Q: The target is the ribonucleotide reduction protein NrdI from Weissella.

Target sequence: MPIHLLYSSISGNTRAFVKKLTEYAETQGHFTLIPIEISDATADIIETSPFFALVPTYLDGGNGIDNGVFEILTDPLREQLEIPENQQNLLGIIGSGNKNFNAQYILTARRYAVQFKVPLIANYELRGTSNDVQRVYEAIQQRLTEVQSSHN

Starting minibinder: DSSVEELLDKGFVLEYVDKDGKIMTVTFNEPAKGNQPAKVTVENPDGTVEDATAKVSRDPDTGKLIAEVEKPNGITYFIEVN

Folding the sequences together gives this model.
């Protein structure tokens, strides 16, 4: 069963993780991940089946901003999820970030989870490890199972 | 010290309403202290009940409290406390 994964990647860290996750899913054989990278050039995508979003957090707060961080660079992904049909099919958020931001860790993903009223099913740092790939894959499986159970 | 500040009292109840209108109820079995795990009871939309943990922290941009509720299956829900 193909499961779409919408994501943004500016530095290439998220793209590298998604590639590993897709390859891992192929070795497991339970479902196929179809990665869809979103940028400001991406036309509206209408998701007609359940899907997930992987949301990196990019914060500007290094130069001259002490506690005043703000999100950057992920508005195109949020705009895709704001399309009403996509909101109906979104099952969960996966967050990537950097724990050096303490309270701001995975801030964008946390805000997406609140805005779109879906759970954050997994998180990891930076490019992610092989263990992170396995954990995120298992979280997707668990969320798909959870949704099927609540349908009953 | 703010690191041990009690943010929510024992017995506090949160409701999470998902995108489909289904309600999950979260009851704090102990006080929620600044970003430390607290024991909670979750009642799922289907009526089943499970033990879980929650961390409560303050969103630095909005000043609102956010509860991060982690169920035993590892799935996390972020709930604004207004």
């Amino acid at each position: 069963m193909p499961i779409h994964l919408l994501y943004s990647s500016i530095s290439g860290n998220t793209r590298a993780f998604v590639k590993k996750l897709t390859e891992y899913a192929e070795t497991q054989g339970h479902f196929t991940l179809i990665p869809i990278e979103i940028s400001d050039a991406t036309a509206d995508i209408i998701e007609t089946s359940p899907f997930f979003a992987l949301v990196p957090t990019y914060l500007d707060g290094g130069n001259g901003i002490d506690n005043g961080v703000f999100e950057i660079l992920t508005d195109p992904l949020r705009e895709q999820l704001e399309i009403p049909e996509n909101q109906q099919n979104l099952l969960g958020i996966i967050g990537s970030g950097n724990k050096n931001f303490n309270a701001q860790y995975i801030l964008t993903a946390r805000r997406y989870a609140v805005q779109f009223k879906v759970p954050l099913i997994a998180n990891y740092e930076l490019r992610g490890t092989s263990n992170d790939v396995q954990r995120v894959y298992e979280a997707i499986q668990q969320r798909l199972t959870e949704v099927q159970s609540s349908h009953n | 010290d703010s690191s041990v500040e009690e943010l929510l009292d024992k017995g506090f109840v949160l409701e999470y309403v998902d995108k489909d209108g289904k309600i999950m109820t979260v009851t704090f079995n102990e006080p929620a202290k600044g970003n430390q795990p607290a024991k909670v009871t979750v009642e799922n939309p289907d009526g089943t009940v499970e033990d879980a943990t929650a961390k409560v922290s303050r969103d630095p941009d909005t000043g609102k409290l956010i509860a991060e509720v982690e169920k035993p299956n590892g799935i996390t829900y972020f709930i604004e406390v207004n």

A: Every structure here is computed, so each effect on binding is a prediction rather than a measurement.

Q: What does the binder change D59N do in strand 4?

A: It is predicted to destabilize the complex. Asp59 forms a salt bridge with target Arg111, whereas neutral Asn59 holds no steady contact, suggesting that the charge matters. The starting binder remains the working design.

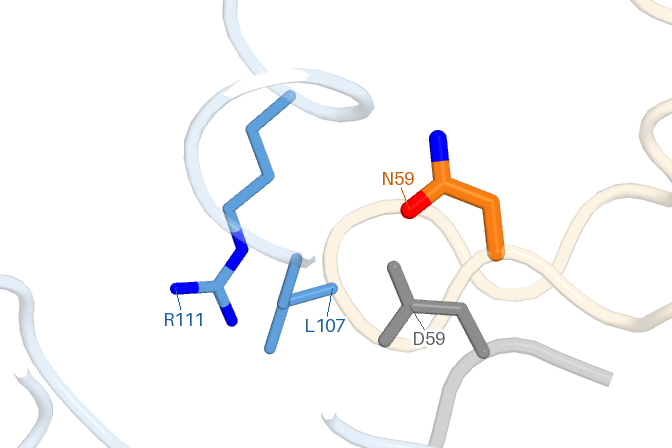
D59N beside target Leu107 and Arg111, with the old side chain gray, the new one orange and target residues blue. Throughout, dashed lines are the polar contacts of just the one model drawn; a bond that most other predictions lack is treated as absent in the text.

Q: How about K19T+Y77N, in a loop and strand 6?

A: Predicted affinity falls. Lys19 packs against target Lys117 and Val118 and hydrogen-bonds to the Gln88 and Lys117 backbones; Thr19 only grazes that area. Tyr77 rests on target Pro119 and hydrogen-bonds to Glu146, while Asn77 scarcely reaches Pro119. Either shorter side chain could be responsible.

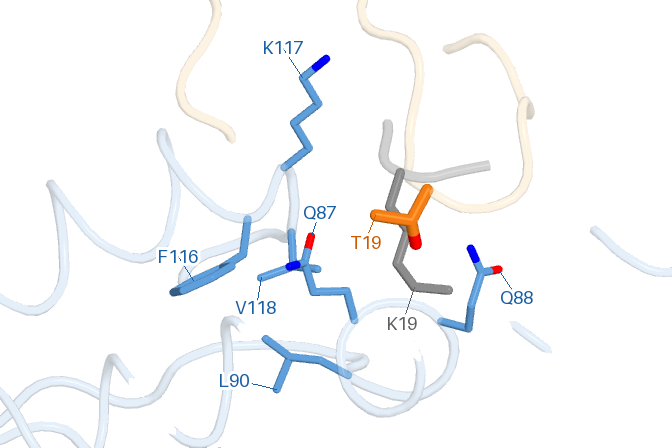
K19T near target Gln88, Lys117 and Val118.

Q: And F78Y, in strand 6?

A: Predicted affinity holds level, so Phe78 stays. Both rings lie against target Arg110 and Leu120, and the hydroxyl adds no contact.

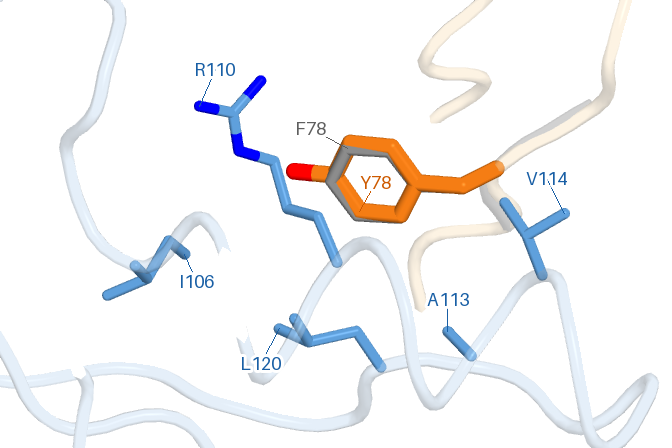
F78Y beside target Arg110 and Leu120.

Q: What comes of the loop changes V4S+D61E?

A: They perform about the same in silico and are not kept. Position 4 has no steady contact either way. Asp61 forms a salt bridge with target Arg111, while Glu61 merely brushes target Val69 and Phe70. A new hydrogen bond from binder Asn73 to target Glu146 may compensate.

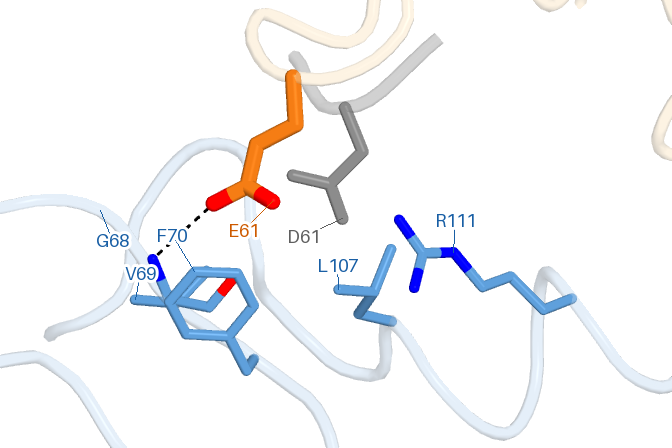
D61E near target Val69, Phe70 and Arg111.

Q: What about Y16I+F78Y?

A: This pair underperforms in silico. Tyr16, in strand 1, hydrogen-bonds to the backbone of target Lys117 and Val118; isoleucine has no hydroxyl and loses both bonds. Since F78Y alone is neutral, Y16I is the likely cause.

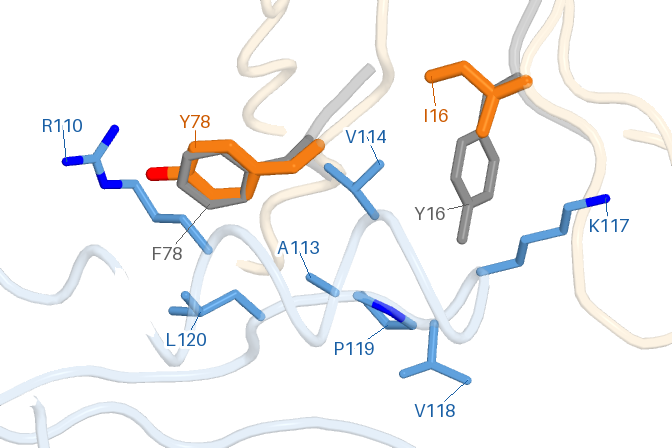
Y16I+F78Y with target Arg110, Lys117, Val118 and Leu120.

Q: How does Y16S+N73A fare?

A: It is far less likely to bind, by the model. It removes the Tyr16 ring and the loop side chain of Asn73, which lies against target Gln142. The variant cannot be placed reliably, so its contacts are unknown, and neither change can be singled out.

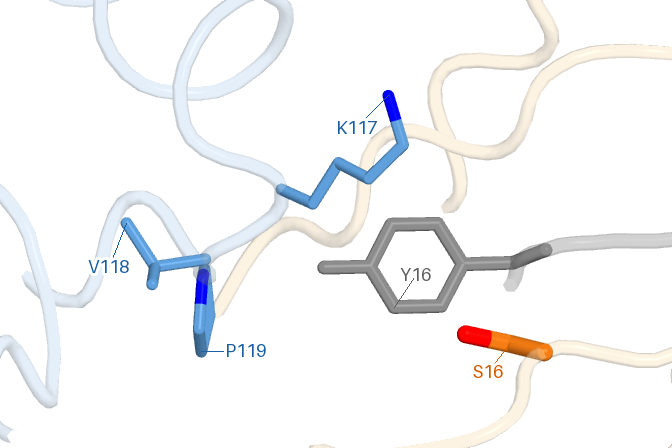
Y16S with target Lys117, Val118 and Pro119.

Q: What happens with D59E+F78V?

A: Predicted affinity rises, and both changes enter the working design. The longer Glu59 keeps the salt bridge to target Arg111 and also reaches Leu107. Val78 retains target Leu120 and trades Arg110 for Ala113 and Val114, while binder Glu68 now meets Arg110. A compact side chain may suit that hydrophobic patch, but this step does not separate the two effects.

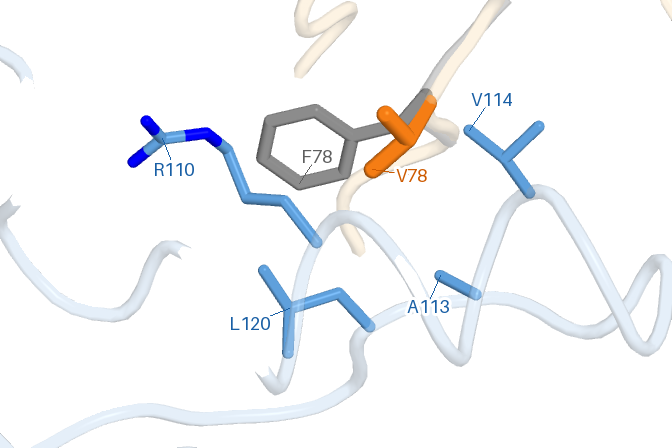
F78V among target Arg110, Ala113, Val114 and Leu120.

Q: And D20S+P60M, both in loops?

A: They are predicted to destabilize the complex greatly. Pro60 sits against target Ala103 and Gln104, whereas Met60 only skims target Ile65 and Asp66. Position 20 has no steady contact, but neighboring binder Lys19 swaps partners. Either loop may depend on its original residue for shape.

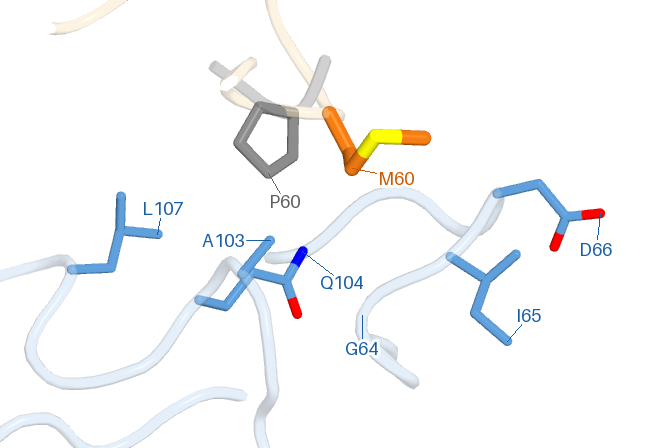
P60M near target Ile65, Asp66, Ala103 and Gln104.

Q: What does V17R+E68Q do, in strands 1 and 5?

A: Predicted affinity hardly moves, and neither is kept. Both residues at 17 just graze target Lys117. Gln68 still leans on target Arg110 but lacks the salt bridge Glu68 makes, so that charge pair seems dispensable.

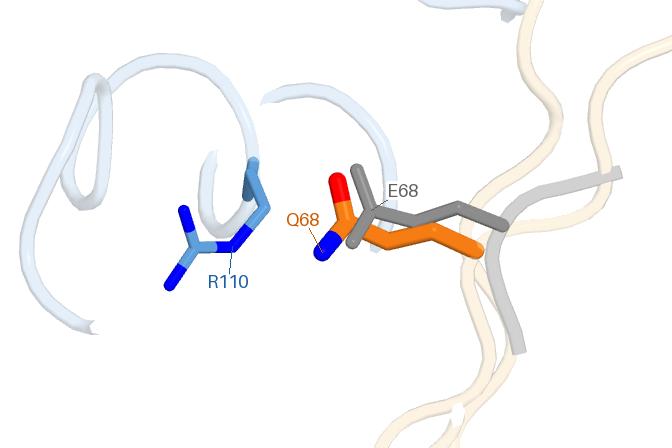
E68Q beside target Arg110.

Q: How about I75F, in strand 6?

A: It is predicted to stabilize the complex greatly, and joins the working design. Ile75 touches target Pro119 and Arg143; Phe75 spans target Ile121 and the helix residues Ala139, Gln142 and Arg143. The broad ring probably fills this space better, outweighing lost contacts such as the hydrogen bond from binder Tyr77 to target Glu146.

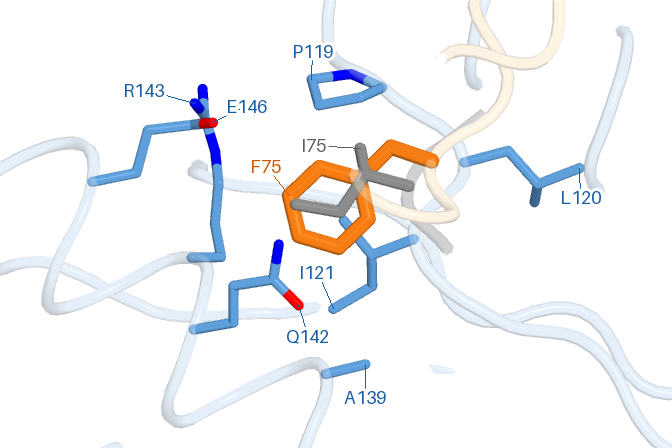
I75F among target Ile121, Ala139, Gln142 and Arg143.

Q: What follows from N35D+T76I?

A: The variant is about as likely to bind, by the model, and is set aside. Loop position 35 makes no steady contact. In strand 6, Thr76 and Ile76 both touch target Leu120 and share a backbone hydrogen bond with it, which needs no side-chain hydroxyl.

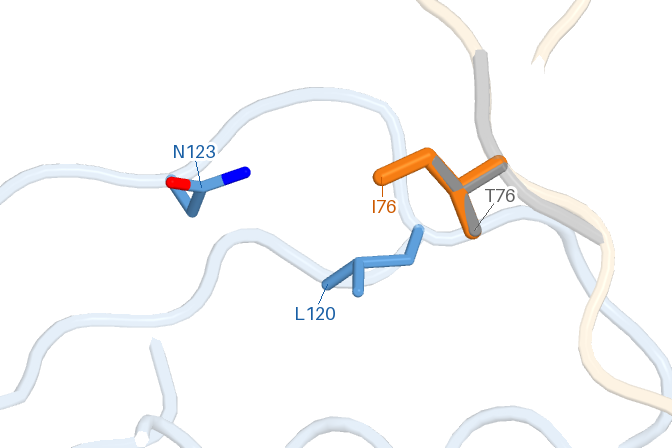
T76I beside target Leu120 and Asn123.

Q: And Y16I+K19Y?

A: Predicted affinity falls sharply. Ile16 again forfeits the hydrogen bonds of Tyr16. Tyr19 keeps the backbone bond to target Lys117 but loses the one to Gln88, and its packing shifts to target Leu91 and Val147. Both changes may loosen the hold on the target's loops.

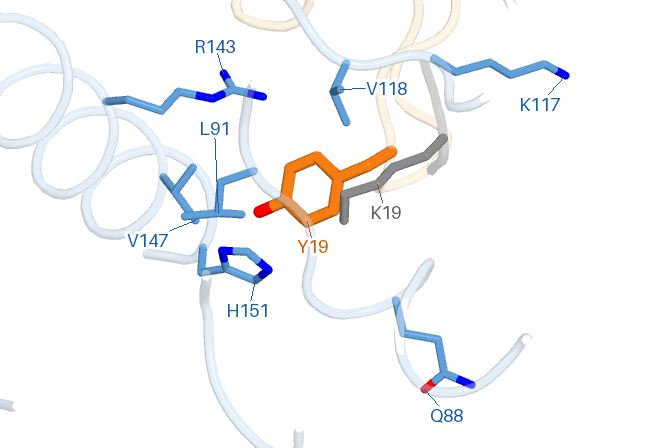
K19Y with target Gln88, Leu91, Lys117 and Val147.

Q: How do the loop changes P60E+N82Q fare?

A: They underperform in silico. Glu60 loses the contact Pro60 makes with target Gln104, while neither residue at 82 engages the target. That points toward the loss of rigid proline, without isolating it.

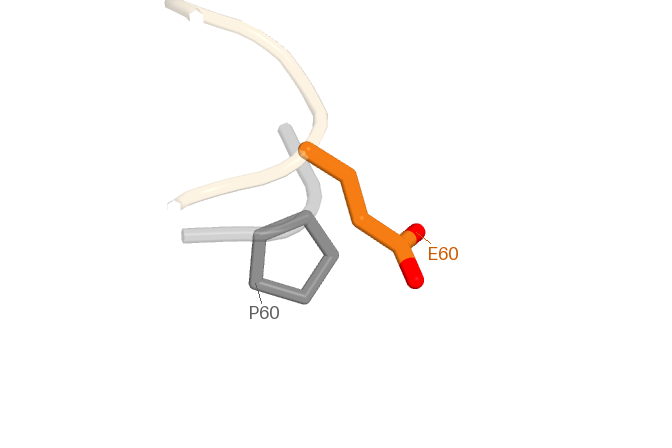
P60E, with the old binder laid onto the new pose and no target residue close enough to draw.

Q: What about E6A+T76I?

A: Predicted affinity is essentially unchanged, and the working design stands. Loop position 6 has no steady partner before or after, and Ile76 preserves threonine's contacts with target Leu120.

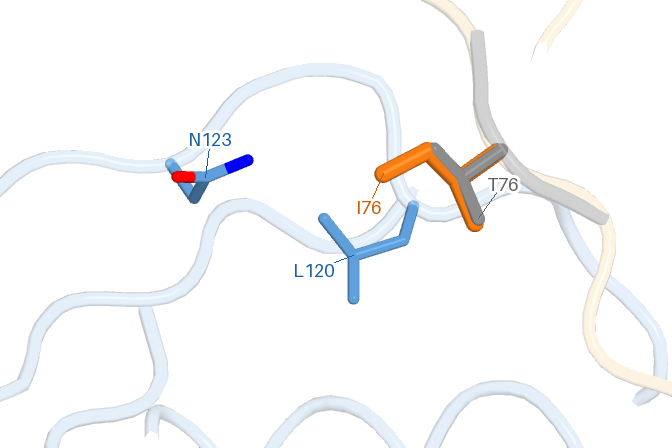
T76I with target Leu120 and Asn123.

Q: What does D61E do alone?

A: It ties with the working design in silico and is not adopted. Here Glu61 keeps the salt bridge to target Arg111 and adds contact with target Phe70. Either acid appears to serve.

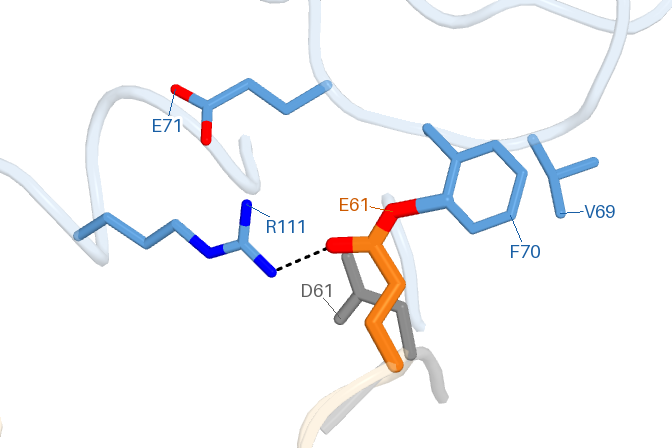
D61E beside target Phe70 and Arg111.

Q: And Y77E?

A: This variant is far less likely to bind, by the model. Tyr77 covers target Pro119, and with glutamate no reliable arrangement emerges. Since the hydrogen bond to target Glu146 is already absent, the likely cost is replacing ring-on-proline packing with a charge.

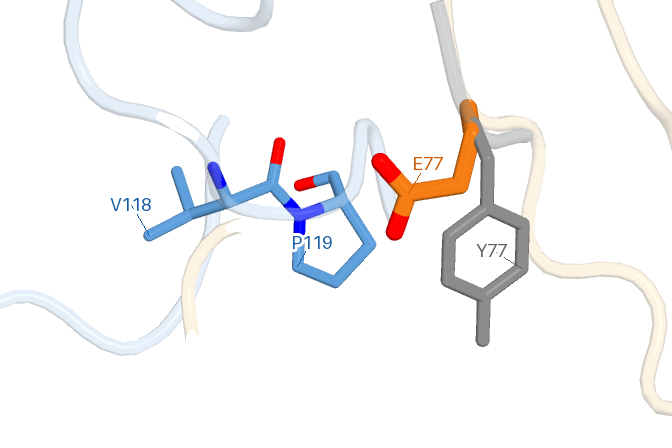
Y77E laid onto the earlier design's pose, beside target Val118 and Pro119.

Q: What comes of A32P+T76I?

A: Predicted affinity stays about level, so neither carries forward. Loop position 32 holds no target contact either way, and Ile76 once more meets target Leu120 as threonine does.

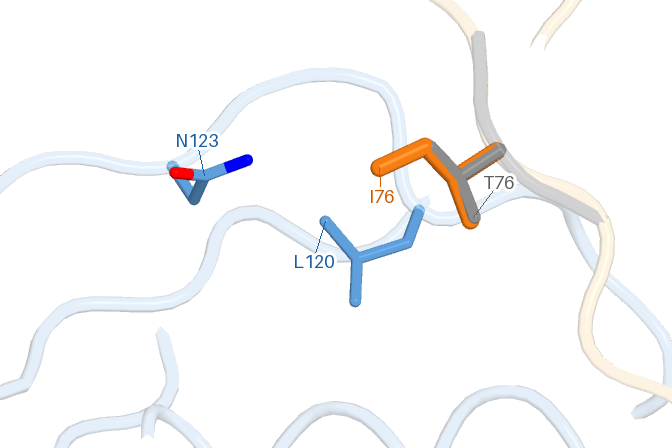
T76I near target Leu120 and Asn123.

Q: How about K55I, in strand 4?

A: This step is neutral in silico and is not kept. Neither lysine nor isoleucine steadily touches the target, which probably explains the indifference.

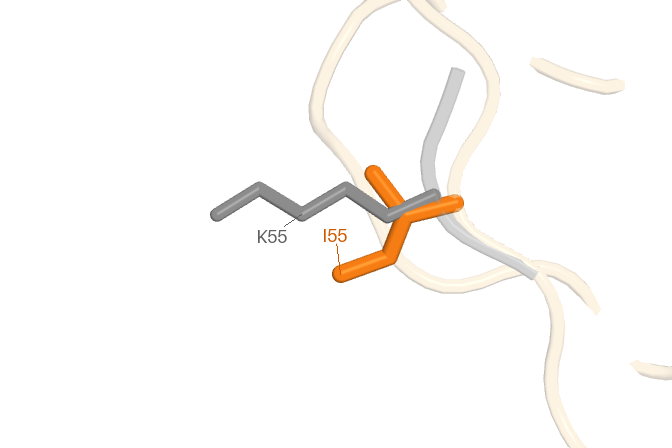
K55I, with no target residue close enough to draw.

Q: What happens with K19D+E80F?

A: The pair underperforms badly in silico. Asp19 retains only the backbone bond to target Lys117, losing lysine's packing and its bond to target Gln88. In strand 6, Phe80 rests on target Val114 as Glu80 does. The contacts implicate the short, acidic Asp19, though E80F may contribute.

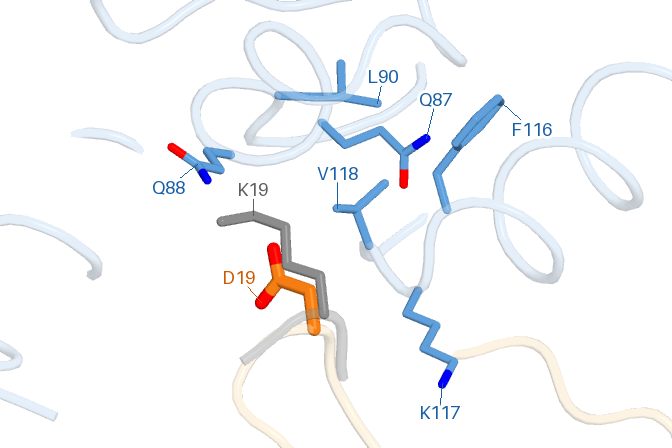
K19D near target Gln88, Lys117 and Val118.

Q: Which design is best overall?

A: The one carrying D59E+I75F+F78V, whose predicted affinity rises far above that of the start, with a confidently modelled interface.

Final sequence: DSSVEELLDKGFVLEYVDKDGKIMTVTFNEPAKGNQPAKVTVENPDGTVEDATAKVSREPDTGKLIAEVEKPNGFTYVIEVN

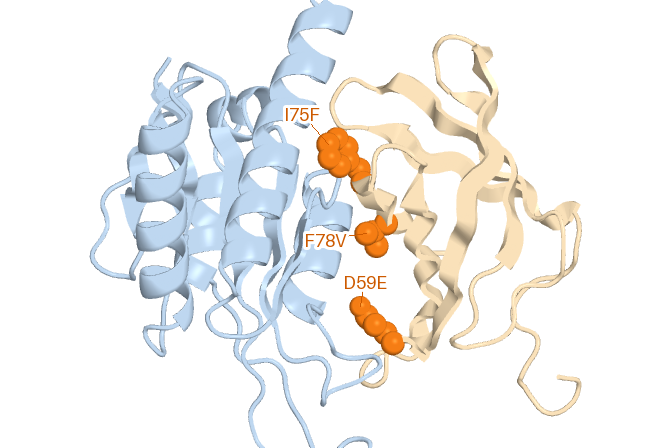
The whole final complex, with the target pale blue, the binder pale orange and the side chains of D59E+I75F+F78V as orange spheres.

Q: What does this target want from a binder?

A: The predictions favor a strand that pairs with the backbone of target Leu120 through position 76, where threonine and isoleucine both serve. Beside it, they favor Phe75 against target Ile121 and the nearby helix, the clearest single gain, and Tyr77 over target Pro119. They also favor Tyr16 and Lys19, whose long side chains can donate hydrogen bonds to the target's backbone, an acid at 59 facing target Arg111, and proline at 60. The evidence for Lys19 and Pro60 comes only from paired changes, as does the gain from Glu59 with Val78.

The modelled results argue against neutralizing position 59, putting a short polar or acidic residue at 77, or replacing Tyr16, Lys19 or Pro60. Changes at positions without target contacts offer no predicted gain.